# An antibody interface on a TipAS domain from Chitinimonas arctica

The target was a TipAS antibiotic-recognition domain-containing protein from Chitinimonas arctica. Its site was mostly helical, with some adjoining loops, and the binder was an antibody Fv. All structures and binding effects described here were computed, and none was measured.

Target sequence: MYRQEPSVHQQTGIDPDMMAYIGRAASQFRLSIYARYLDETEMARMRQHYGQNAVEWPPLISQVRGLMASGAAADSPSARELADRWNQLSRPFAGDDAATRQKLRLAMQEAPELLHGTGIDQAMLDYVRAGISSPT

Starting Fv: VH: QVQLVQSGAEVKKPGASVKVSCKASGYTFTSYYMHWVRQAPGQGLEYMGWINPKDGNTNYAQKFQGRVTMTRDTSISTVYMEVRRLRSDDTAVYYCATAENQKFVWGQGTLVTVSS VL: DIVMTQSPSSLSASVGDRVTITCRASQNVMNNLHWYQHEPGKAPKLLIYAASTLAGGVTSRFSGSGSGTDFTLTISTLQPEDFATYYCLQLLSSIFTFGGGTKVDIK

Residues are numbered sequentially along each chain. Each round altered the best design so far, called the baseline.

## CDR-L3, CDR-H2 and the rim of the site

Round 1 made light-chain S94D, where the serine lay against target P58 and hydrogen-bonded to S62. Versus the starting design, the variant was predicted to bind better, and it became the baseline. Aspartate kept both contacts and also packed on S62, while a shift in pose brought light-chain Y49 onto target Y50 and G51. The short carboxylate probably suited the serine hydroxyl.

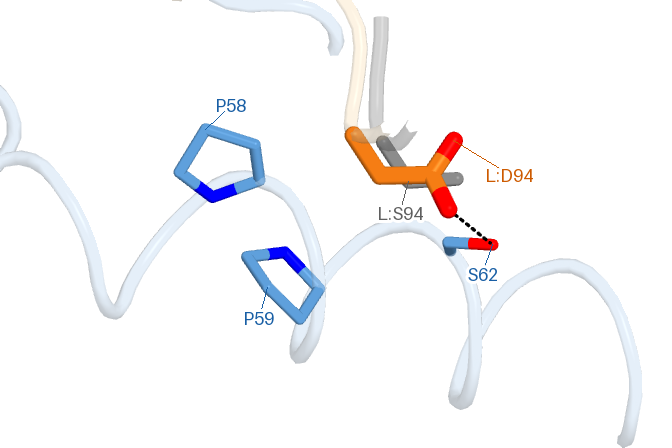
Light-chain S94D beside target P58, P59 and S62, with the old side chain gray, the new one orange and the target blue. Each close-up shows one of several predicted models, with close polar atoms joined by dashes; some don't hold up in repeat predictions, and the text doesn't count them.

Round 2 combined heavy-chain Q102K, which had only grazed target Q52, with light-chain N31D, which had grazed target A25, A26 and R30. The pair raised predicted affinity and was carried forward. The lysine packed on Q52, and the aspartate remained loosely near R30. Closer packing or charge attraction may have helped, but neither change was tested alone.

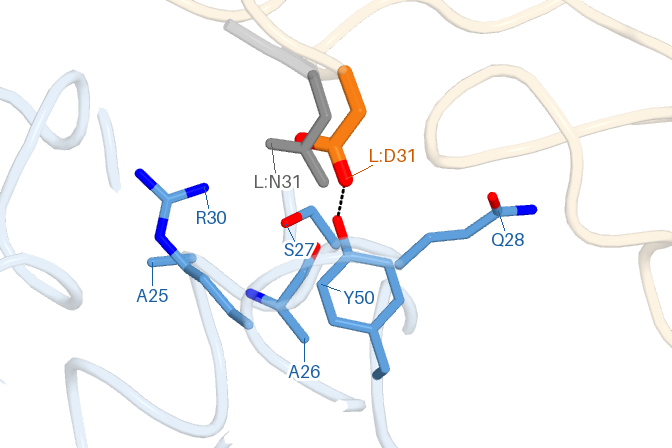
Light-chain N31D near target A26, S27, R30 and Y50.

Round 3 tried heavy-chain D55N at an aspartate hydrogen-bonded to target Q63. The modelled interaction was disfavoured. Asparagine kept the bond, but the pose shifted and heavy-chain N57 left Q63. The negative charge may have mattered, although the contacts did not show how.

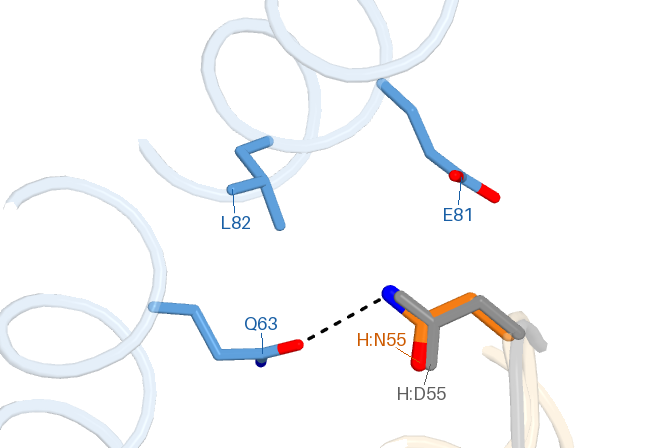
Heavy-chain D55N near target Q63 and E81, with the old binder laid onto the new pose.

Round 4 paired heavy-chain K102E, at the lysine on target Q52, with light-chain D31N, at the aspartate loosely near target R30. The computed outcome was essentially no change, so the baseline stood. Glutamate both packed on Q52 and hydrogen-bonded to it, while asparagine only brushed target S27. Either both positions were tolerant or the effects cancelled.

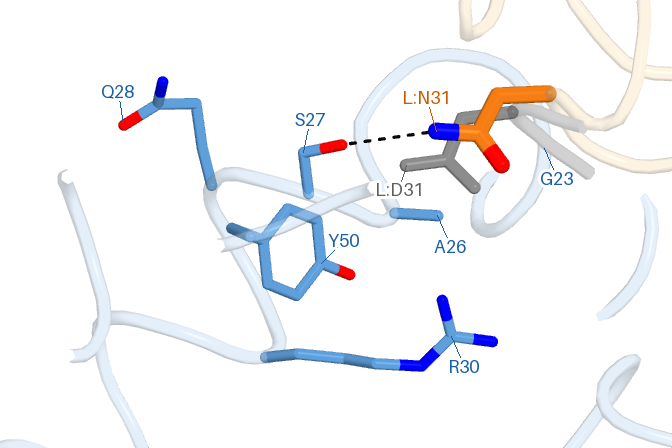
Light-chain D31N near target A26, S27 and R30.

## The heavy chain at target E56, Q63 and R85

Round 5 introduced heavy-chain Y33V and light-chain S93T. The tyrosine had packed on target E56, P59, L60, Q63 and R85 and hydrogen-bonded to Q63, whereas the serine hardly reached target P58. Against the baseline, predicted binding was far worse. No reliable pose emerged. Losing the broad ring and its hydroxyl was the likelier cause, though the changes were not separated.

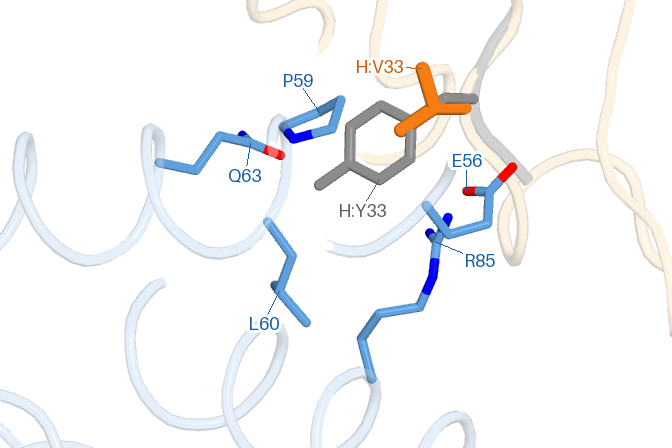
Heavy-chain Y33V with target E56, P59, L60, Q63 and R85.

Round 6 joined heavy-chain N52D and A99G. The asparagine had hydrogen-bonded to target Q63 and R85, and the alanine had rested on target V55. Together they raised predicted affinity, giving a new baseline. Aspartate kept the Q63 bond and formed a salt bridge with R85, while the glycine backbone bonded to target E56. Heavy-chain Y33 gained bonds to target L60 and R85, and heavy-chain N101 paired backbones with target N53, although heavy-chain D55 lost its Q63 bond. Charge pairing and a closer approach of CDR-H3 could both have contributed.

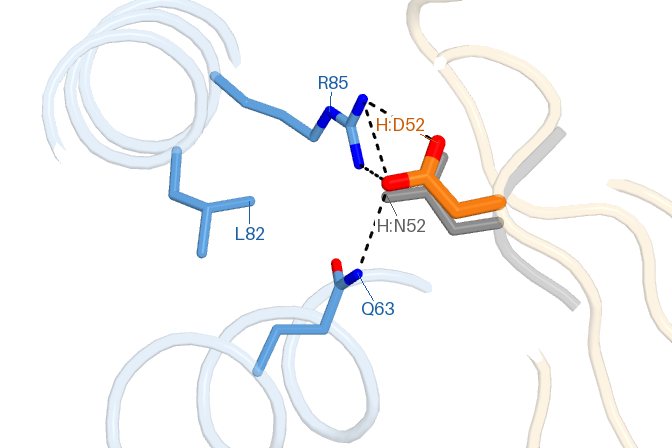
Heavy-chain N52D beside target Q63, L82 and R85.

Round 7 tested heavy-chain G99S, at the glycine bonded to target E56, with light-chain L54M, which had no steady target contact. The variant was predicted to interact less favourably. Serine packed on E56 without the backbone bond, the pairing with target N53 disappeared, and methionine stayed clear of the target. Since alanine had also lacked these bonds, even a small side chain at heavy-chain 99 may have hindered them.

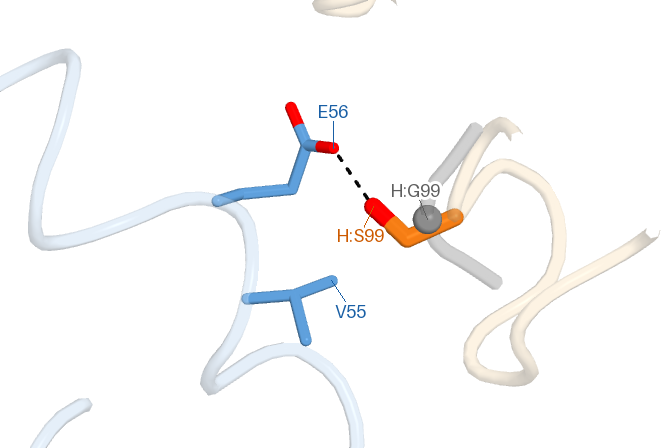
Heavy-chain G99S beside target V55 and E56.

## CDR-H3 and the loop at target N53

Round 8 made heavy-chain K103D, replacing a lysine that scarcely touched target V55. The outcome was a decline in predicted binding. Aspartate found no stable contact, and the Fv adopted a different pose. Direct contacts did not explain this; the lysine may have supported the loop's shape or charge balance.

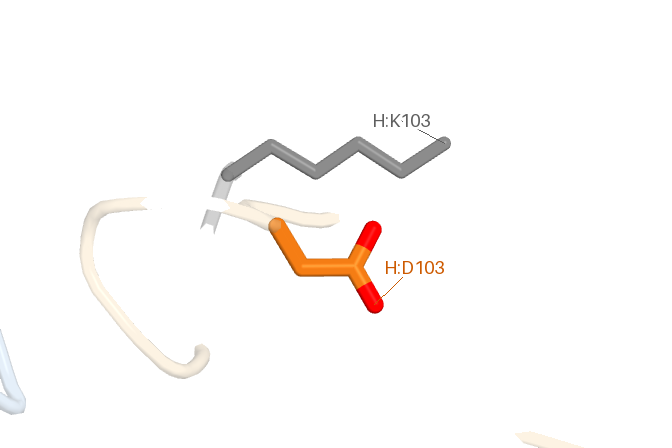
Heavy-chain K103D, with the old binder laid onto the new pose and no target residue close enough to draw.

Round 9 combined heavy-chain N57D, at the fringe of target Q63, with heavy-chain N101T, where asparagine packed on target Q52 and paired backbones with N53. Versus the baseline, it was predicted to bind worse. Aspartate gained a hydrogen bond to Q63, but threonine only skimmed N53, and heavy-chain G99 lost its bond to target E56. The branched threonine may have disturbed the loop, costing more than the new bond returned.

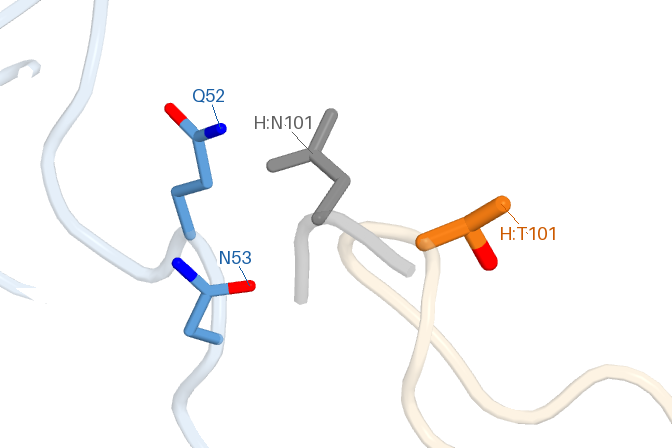
Heavy-chain N101T beside target Q52 and N53.

Round 10 made heavy-chain N101Y/F104G, replacing the same asparagine and a phenylalanine that packed on target V55. These changes sharply lowered predicted affinity. Neither new residue held a contact, the pose shifted, and hydrogen bonds to target E56 and S62 were lost. Tyrosine may have fitted the loop poorly, while glycine left no side chain to cover V55.

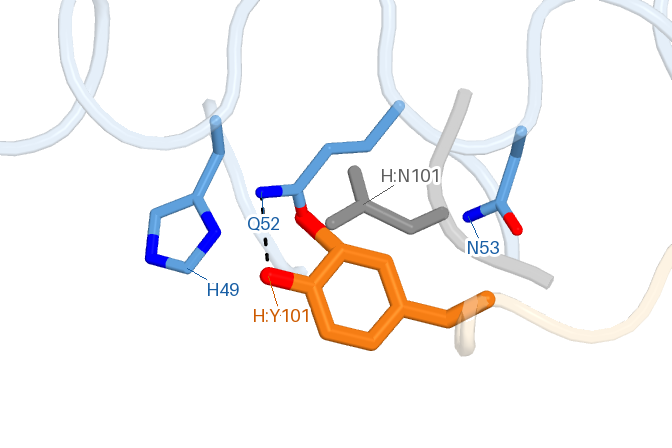
Heavy-chain N101Y near target H49, Q52 and N53.

## CDR-H1 and the CDR3 loops of both chains

Round 11 tried heavy-chain Y32H at a ring lying against target E56. The modelled interaction was largely unaffected, and tyrosine was retained. Histidine kept the packing and added a hydrogen bond to E56, but heavy-chain G99 lost its own, suggesting an even exchange.

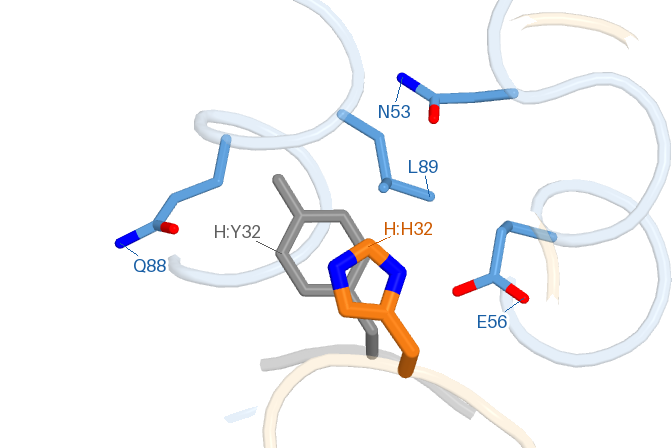
Heavy-chain Y32H with target N53, E56, Q88 and L89.

Round 12 paired heavy-chain K103Y, at the lysine just reaching target V55, with light-chain D94E, at the aspartate packed on target P58 and bonded to S62. The computed outcome was a large decline. Tyrosine made no lasting contact, and glutamate kept the packing without the bond. The pose shifted and CDR-H3 lost its backbone bonds to target E56 and N53. Either change could have displaced the Fv.

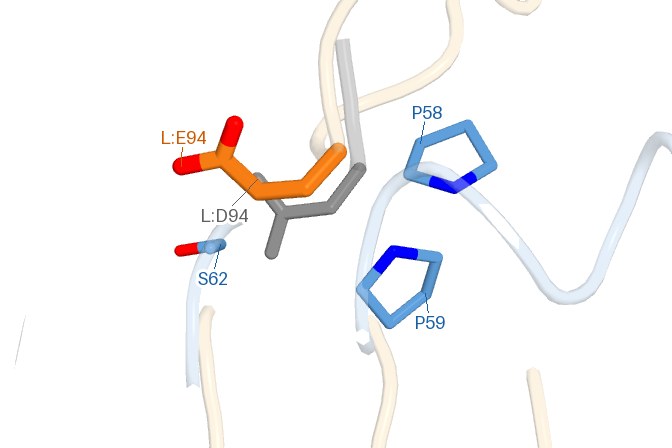
Light-chain D94E beside target P58, P59 and S62.

Round 13 introduced heavy-chain N101I, at the asparagine against target Q52 and N53, and light-chain F96M, at a ring covering target V55 and P58. Predicted binding was far worse than the baseline's. No dependable pose was obtained, so no new contacts could be assigned. Disturbing both the loop pairing and the hydrophobic packing may have removed two supports at once.

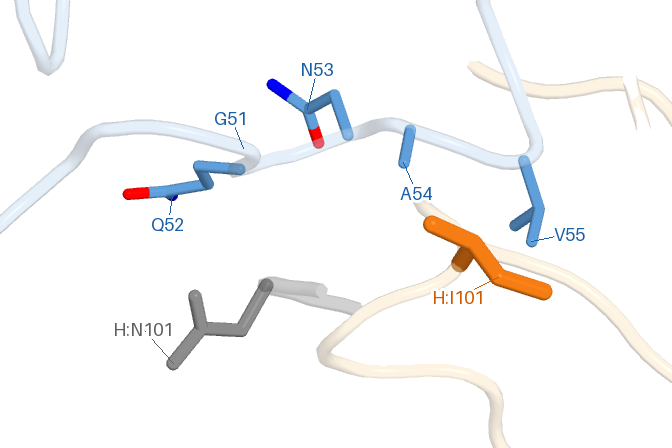
Heavy-chain N101I near target G51 to V55, with the variant laid onto the earlier design's pose.

Round 14 combined heavy-chain F104L, at the ring on target V55, with light-chain D94E, at the aspartate on target P58 and S62. The pair greatly lowered predicted affinity. Both new residues kept those contacts, including the S62 bond, yet the pose shifted and CDR-H3 lost target N53 and G51. The same contacts made by differently shaped side chains apparently seated the Fv less well.

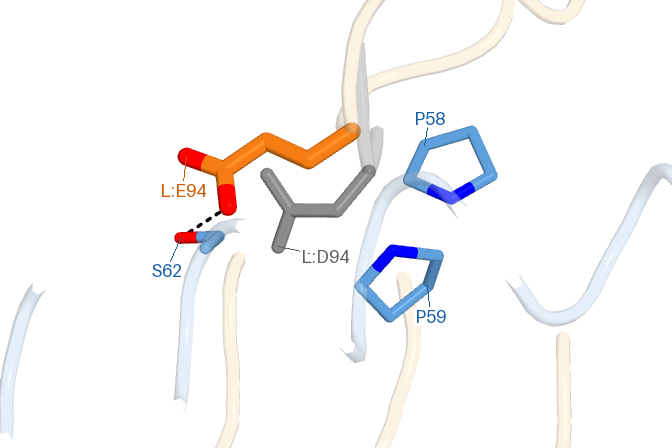
Light-chain D94E with target P58, P59 and S62.

Round 15 made light-chain D94E/F96M, changing both residues that packed on target P58. The modelled interaction was strongly disfavoured. Glutamate still bonded to target S62 and methionine touched V55, but neither covered P58, and the shifted pose again lost the N53 pairing. Glutamate's extra length was a plausible problem in all three variants carrying it, although it was never tested alone.

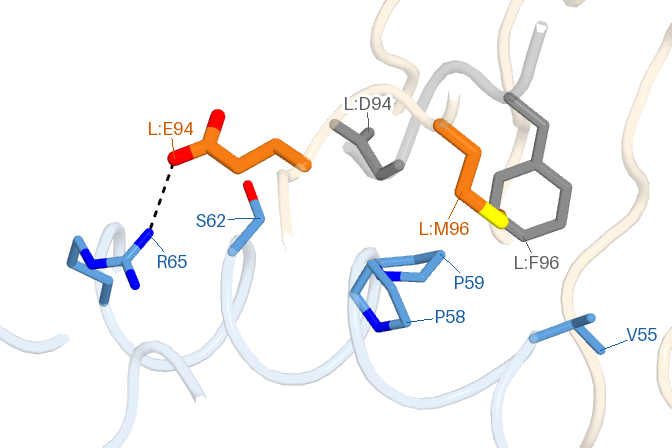
Light-chain D94E/F96M near target V55, P58, P59 and S62.

Round 16 paired heavy-chain Y32H, at the ring on target E56, with light-chain S52Q, which had no steady target contact. The outcome was no appreciable change in predicted binding, and the baseline was kept. Histidine again bonded to E56, and glutamine reached target A25, a peripheral contact that seemed to add little.

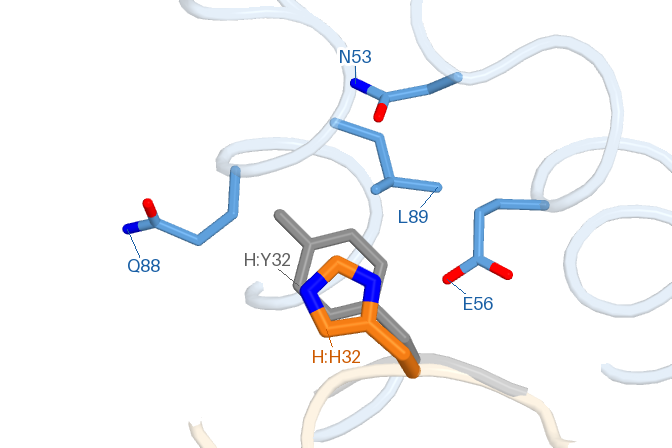
Heavy-chain Y32H beside target N53, E56, Q88 and L89.

## The interface as a whole

The best design came from round 6 and carried heavy-chain N52D/A99G/Q102K and light-chain N31D/S94D. It was predicted to bind far better than the start, with a confidently modelled interface in which light-chain D31 formed a salt bridge with target R30.

Final Fv: VH: QVQLVQSGAEVKKPGASVKVSCKASGYTFTSYYMHWVRQAPGQGLEYMGWIDPKDGNTNYAQKFQGRVTMTRDTSISTVYMEVRRLRSDDTAVYYCATGENKKFVWGQGTLVTVSS VL: DIVMTQSPSSLSASVGDRVTITCRASQNVMDNLHWYQHEPGKAPKLLIYAASTLAGGVTSRFSGSGSGTDFTLTISTLQPEDFATYYCLQLLSDIFTFGGGTKVDIK

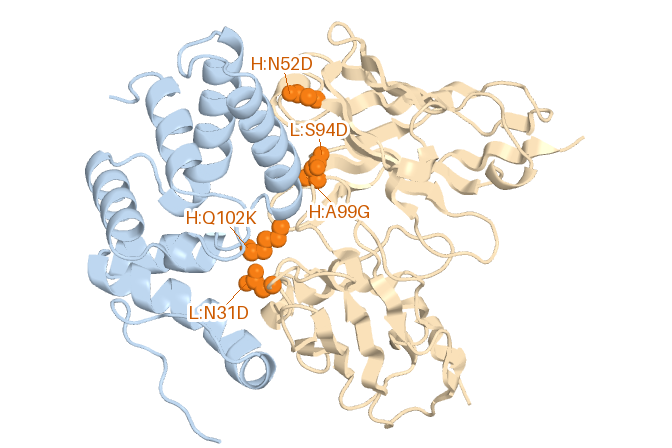
The final complex, with the target pale blue, the binder pale orange and the side chains that differ from the start as orange spheres.

The predictions favoured aromatic cover for the target's hydrophobic patch at V55, P58, P59 and L60, supplied by heavy-chain Y33, W50 and F104 and light-chain F96. Around it, they favoured short acidic side chains: light-chain D94 at target S62, and heavy-chain D52 at target Q63 and R85. In CDR-H3, the preferred design used G99 and N101 to make backbone bonds to target E56 and N53. Heavy-chain 32 accepted tyrosine or histidine, and the rim appeared comparatively tolerant.

The predictions argued against neutralising heavy-chain D55 or reversing the charge of heavy-chain K103. On the evidence of paired changes only, they also discouraged removing the central rings, lengthening light-chain D94, adding a side chain at heavy-chain 99, and placing branched or bulky residues at heavy-chain 101.